User: Which surface does this nanobody cover on its target, a class 3 adenylate cyclase from Variovorax (possibly just one domain of it)?

Target: MADSSNFPDVLFFIPDIGGFTKFISETEITHSQHIIRELLELLVDSNEIGLEVSEFEGDAVLFFCTTPPTLEELLGQAKKMFLNFHLHLKEKEKGRMCQCGACARMHQLTLKFIAHSGPASTMDIKGHSKFIGKSVIVAHRLLKNTVPAAEYLLVTQETLERLNSRQAPPISFESGSCRYDEIGEVPYRHHSMACYLDELQA

Starting nanobody: QVQLQESGGGLVQAGGSLRLSCAASGSVDSIDITGWYRQAPGKEREFVAAINSEDGTSYADSVKGRFTISRDNAKNTVYLQMNSLKPEDTAVYYCAVQLEDNPWPLYWGQGTQVTVSS

Co-folded model of the target and the binder:
Amino acid sequence: MADSSNFPDVLFFIPDIGGFTKFISETEITHSQHIIRELLELLVDSNEIGLEVSEFEGDAVLFFCTTPPTLEELLGQAKKMFLNFHLHLKEKEKGRMCQCGACARMHQLTLKFIAHSGPASTMDIKGHSKFIGKSVIVAHRLLKNTVPAAEYLLVTQETLERLNSRQAPPISFESGSCRYDEIGEVPYRHHSMACYLDELQA
Amino acid sequence: QVQLQESGGGLVQAGGSLRLSCAASGSVDSIDITGWYRQAPGKEREFVAAINSEDGTSYADSVKGRFTISRDNAKNTVYLQMNSLKPEDTAVYYCAVQLEDNPWPLYWGQGTQVTVSS
């Protein structure tokens, strides 16, 4: 049973913090660790559509679910995480007393979201359940893509075909694709999240 | 921060080939995406091809199969191999990068002219 087409479909949803490498490379490692922990916990606490956490991956959370949402529900979830993320950073910056590199650079952190669905299975490794197969590999490869923006929701074509939705994505979801060795071309749509920042200016 | 120098443009007959180069200097370790864009007279700048730090690539539909993007990390240089050139490929070609540690804004080169004659 090496054929992954017999496995149930899983949605992988990965919020990923941009600018993390530079942020962590600043002095004051204790402060940067606290800030990143708060942000990852905030992403988990913002979950409203029944996503489950598979693992924490440094600057990202690998969420999954087996009951497909609608595109509207997925976008709403991304928007909730996005607004809470940026509100938290804005409020931490207002209240800061520290002038360390990490604290001074909080406004440079960004958030993007990768959604990919496909057949996936789990394997136990020393009591820890981990997803295996092409679908989870594709989801992770898409963390490095070619979208020329910092903050967006990227939804693969395979995901769009599996969502609980009959409508084509709105025009604000631009077409794109990225080709990876051993995987081939992965077509997707992406939707800018930057316009939602205006909702924080009240 | 990052400076980009395009080269390799010129005049070529239809059906011919050119290779564009984008050499990066400065804070090159932070480059995440390098892309090629082009702008014909009277038209908006349009995407051509891009490559990321893990060799993920993408192409505009109009160039798939004819153009190839590649990277030489030792030279901090990204190439655009353009084969089977058409008059419609005539444009100023721009290199642009997006940095991982400062994803805003894109950094642009000065551009190199490509002219494809019938």

Advisor: It covers the target's loop from K144 to A150, a neighboring strand carrying R179, and the side chains of K22 and E185. Both chains are numbered sequentially, without an antibody numbering scheme. Every structure and binding outcome here is computed, not measured. Each design is compared with the reference, the best one up to that point, which is initially the starting nanobody.

User: What happens with I to T at position 33 in CDR1, plus S to V at position 53 and D to R at position 55 in CDR2?

Advisor: I33 rests against the target's T146, while S53 and D55 only graze its K144 and R179, respectively. The combination is predicted to diminish binding. The nanobody has no reliable modelled placement, so contacts cannot show which edit is responsible.

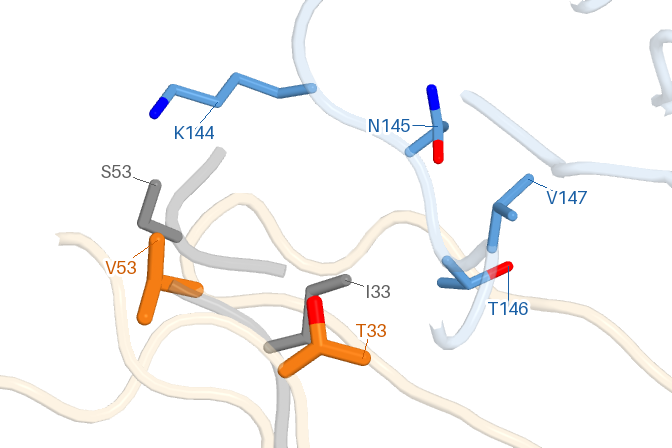
I to T at position 33 and S to V at position 53 near target K144 to V147, with old side chains gray, new ones orange and target residues blue. The close-ups each come from a single predicted structure, whose polar contacts are dashed; the text counts only contacts that most of the models share.

User: And E to D at position 54?

Advisor: E54 lies against the target's K144. Shortening it is predicted to boost binding, making this the reference. D54 keeps that contact and forms a salt bridge with target R141, probably because its carboxylate is better placed. The binder's W104 also settles against target A149.

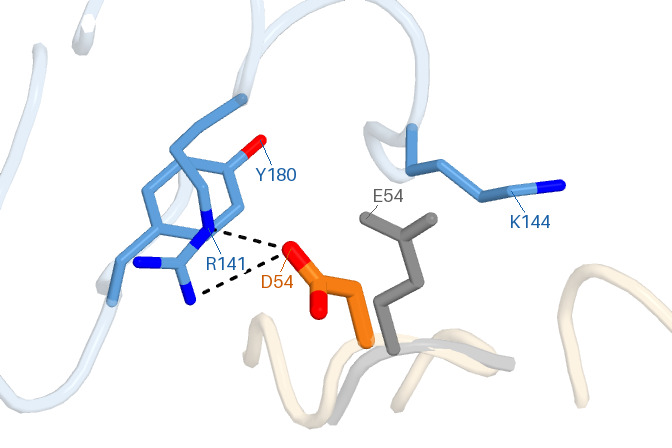
E to D at position 54, with target R141, K144 and Y180.

User: What about D to Q at position 101, in CDR3?

Advisor: D101 leans on the target's K22. This edit is predicted to diminish binding. Q101 still touches K22, but the binder's W104 loses target A149. Removing a negative charge beside a lysine may contribute.

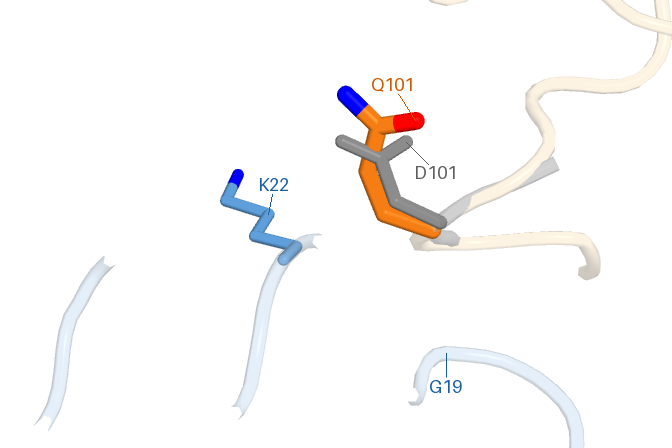
D to Q at position 101, with target G19 and K22.

User: How does N to I at position 52 fare?

Advisor: N52 touches the target's K144 and hydrogen-bonds to the backbone of K144 and N145. Predicted binding is greatly diminished, and no dependable pose emerges. Isoleucine's side chain cannot form hydrogen bonds, which is the likely cost.

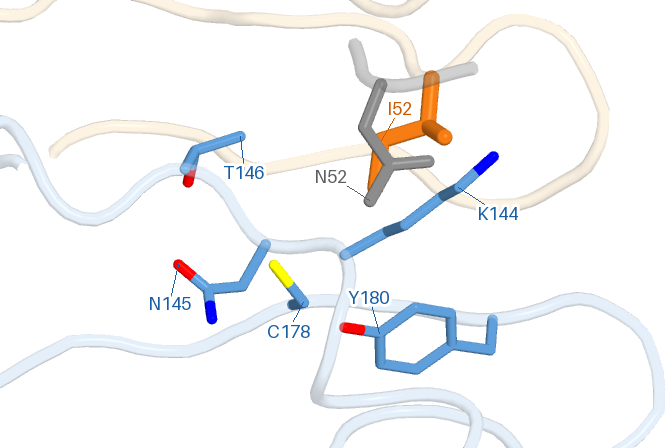
N to I at position 52, with target K144 to T146, C178 and Y180.

User: And W to I at position 104?

Advisor: W104 sits against the target's A149. The swap is predicted to boost binding and joins D54 in the reference. I104 merely brushes target A149 and A150, so contacts do not explain the gain. Perhaps the bulky indole fits awkwardly.

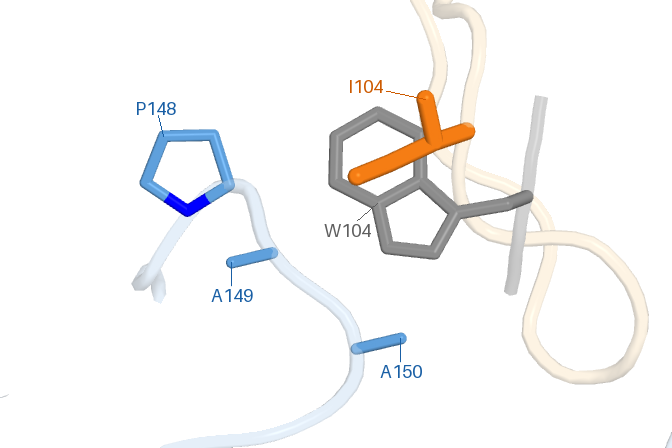
W to I at position 104, with target P148, A149 and A150.

User: What about D to T at position 54, G to A at position 56 and I to R at position 104?

Advisor: D54 pairs with the target's R141 and touches K144. G56 skims target T146 and C178 to Y180, and I104 skims A149 and A150. Together the edits are predicted to boost binding greatly, and all three enter the reference.

R104 hydrogen-bonds to the target backbone at H107, Q108 and L109, lies against T110 and forms a salt bridge with E151. A56 meets target Y180, while T54 keeps K144 but gives up R141. Elsewhere, the binder's P103 gains target T110, and N52 and Q98 lose some packing. Arginine's long reach and hydrogen-bond donors plausibly suit this site, but no edit can be credited separately.

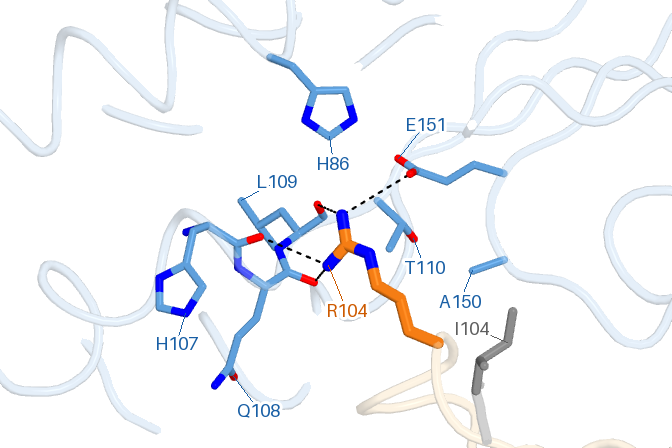
I to R at position 104, with target H86, H107 to T110, A150 and E151.

User: How about N to S at position 52?

Advisor: N52 still bonds to the backbone of target K144 and N145. Serine is predicted to diminish binding. It only grazes target N145 and T146, and the binder's S58 loses its packing against T146 and its bond to S177. Although polar, serine is probably too short to replace the amide.

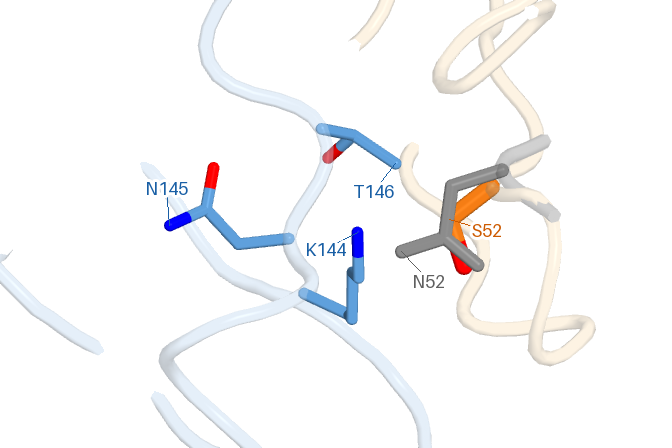
N to S at position 52, with target K144, N145 and T146.

User: And T to D at position 54, S to G at position 58 and Q to R at position 98?

Advisor: T54 touches the target's K144. S58 nestles against target T146, hydrogen-bonding to it and to the S177 backbone, and Q98 bonds to the A149 backbone. This set is predicted to diminish binding sharply.

D54 hardly reaches K144 and does not recover R141, while G58 loses serine's bonds. R98 bonds to the backbone of target V147 and A149 but brings positive charge near K112. The binder's E100 also loses its salt bridge to K144. Lost bonds and charge repulsion could both contribute.

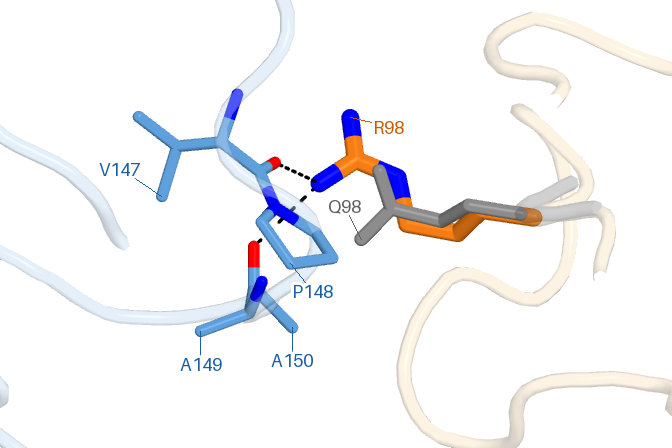
Q to R at position 98, with target V147 to A150.

User: What comes of I to K at position 33, D to E at position 101 and L to P at position 106?

Advisor: These residues rest against the target's T146, K22 and P148, respectively. The design is predicted to diminish binding substantially. K33 adds hydrogen bonds to target N145 and V147, and E101 keeps K22, but P106 loses steady contact and the binder's R104 loses its bond to H107. Proline may distort CDR3, or the lysine may be costly to bury.

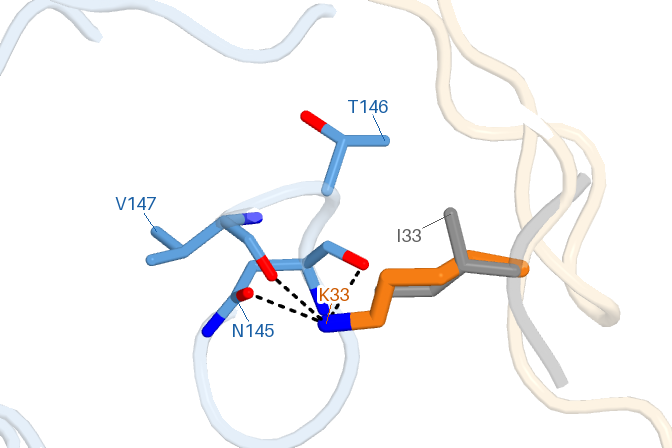
I to K at position 33, with target N145, T146 and V147.

User: And P to V at position 103?

Advisor: P103 fits against the target's T110 and A150. Valine is predicted to diminish binding considerably. It makes no lasting target contact, the binder's E100 loses its salt bridge, and S58 loses its bond to target S177. Such scattered losses suggest that proline's rigid ring holds CDR3 in a shape that helps seat the whole nanobody.

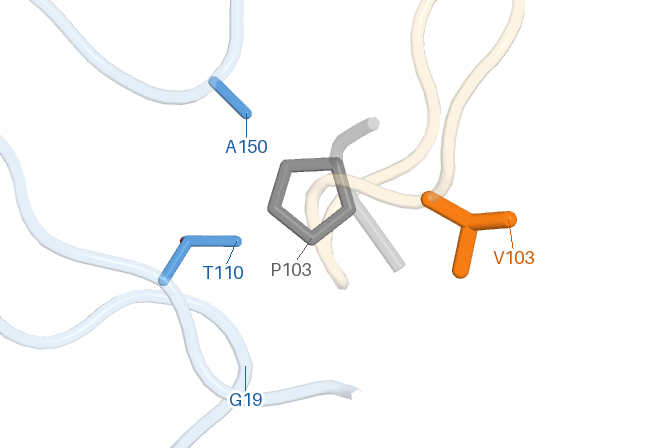
P to V at position 103, with target G19, T110 and A150.

User: What about T to F at position 54, A to L at position 56 and S to G at position 58?

Advisor: T54 touches the target's K144, A56 touches Y180, and S58 bonds to T146 and S177. Binding is predicted to be much diminished. F54 and L56 both meet K144, and L56 keeps Y180, but G58 loses serine's bonds. Hydrogen bonds also vanish from binder N52 to target K144, T57 to R179 and R104 to Q108. Added bulk may displace CDR2, though the missing serine could matter as much.

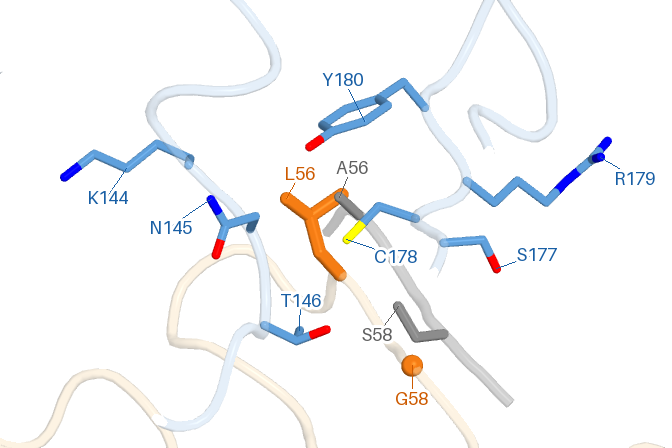
A to L at position 56 and S to G at position 58, with target K144 to T146 and S177 to Y180.

User: How do I to V at position 51, N to W at position 52 and E to D at position 100 do?

Advisor: I51 grazes the target's T146, N52 bonds to the K144 and N145 backbone, and E100 forms a salt bridge with K144. The edits are predicted to diminish binding greatly, leaving no trustworthy pose. Losing N52 is a plausible cause, given the other replacements there, but it is not isolated here.

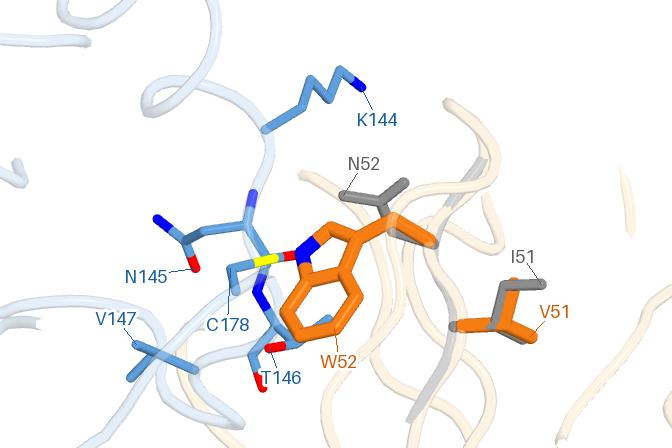
N to W at position 52 and I to V at position 51, overlaid on the reference pose, with target K144 to V147 and C178.

User: And S to V at position 58?

Advisor: S58 lies against the target's T146 and bonds to it and to the S177 backbone. This edit alone is predicted to diminish binding steeply, and the nanobody's placement becomes uncertain. Valine, like glycine, lacks the hydroxyl that probably ties those two target segments to CDR2.

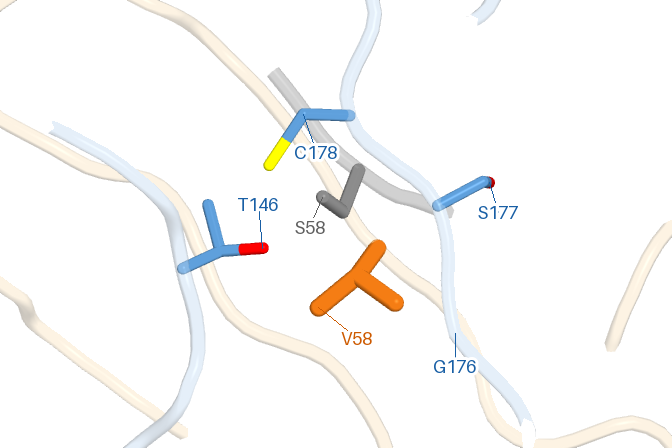
S to V at position 58, with target T146 and G176 to C178.

User: What about T to Y at position 54, E to D at position 100 and R to H at position 104?

Advisor: T54 and E100 engage the target's K144, while R104 reaches H107 to T110 and E151. The prediction is heavily diminished binding. Y54 keeps K144, but D100 loses its salt bridge and just brushes target G19. H104 rests against target Q108 without arginine's hydrogen bonds or salt bridge. Both shorter side chains may fall short of their partners, though their effects cannot be separated.

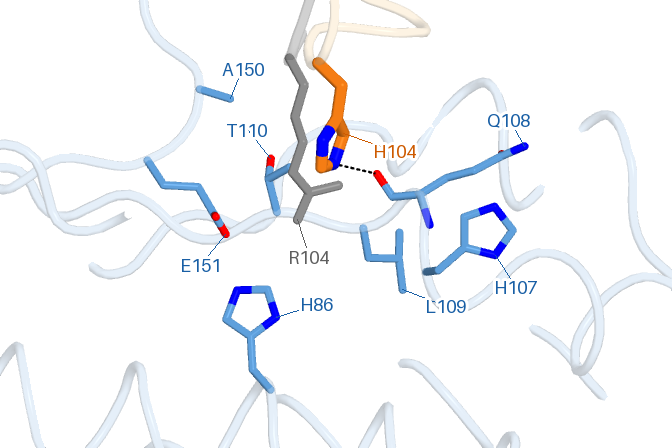
R to H at position 104, with target H86, H107 to T110, A150 and E151.

User: And I to T at position 51?

Advisor: I51 makes only glancing contact with the target's T146. Predicted binding is essentially unchanged, so the reference stands. T51 touches T146 just as lightly, suggesting this side chain contributes little to the interface.

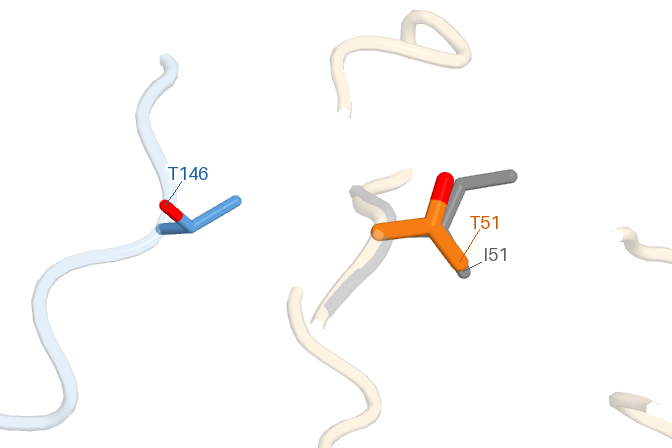
I to T at position 51, with target T146.

User: Which design is best overall?

Advisor: The one carrying T54, A56 and R104, which is predicted to bind far better than the start and has a confidently modelled interface.

Final nanobody: QVQLQESGGGLVQAGGSLRLSCAASGSVDSIDITGWYRQAPGKEREFVAAINSTDATSYADSVKGRFTISRDNAKNTVYLQMNSLKPEDTAVYYCAVQLEDNPRPLYWGQGTQVTVSS

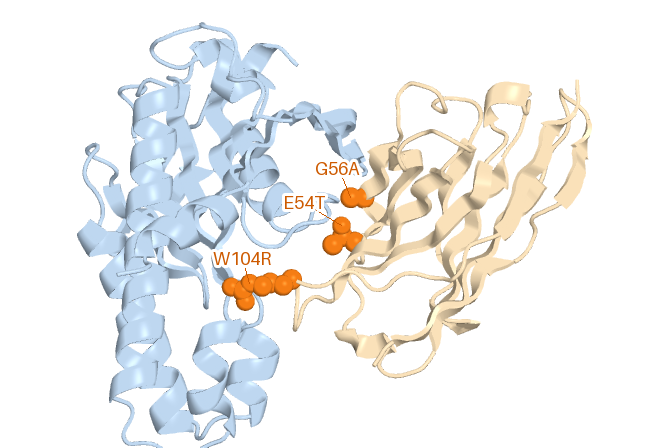
The final complex, with the target pale blue, the binder pale orange and side chains that differ from the start as orange spheres.

User: So what does this target want from a binder?

Advisor: The predictions favor precisely placed hydrogen bonds, many to exposed target backbone. In the binder's CDR2, that means an amide at position 52 for target K144 and N145, a small hydroxyl at 58 for T146 and S177, and the backbone of 57 paired with R179.

In CDR3, they favor rigid proline at 103 and aspartate at 101 beside target K22. With evidence only from combined edits, they also favor arginine at 104 for target H107 to L109 and E151, glutamate at 100 for K144, and small side chains at 54 and 56. The binder's D32 and K64 form salt bridges with target K144 and E185, but their importance is untested.

The clearest things to avoid are replacements for N52, S58 and P103. Bulk at 54 and 56, positive charge at 33 or 98 and proline at 106 are also suspect, though each appears only alongside other edits.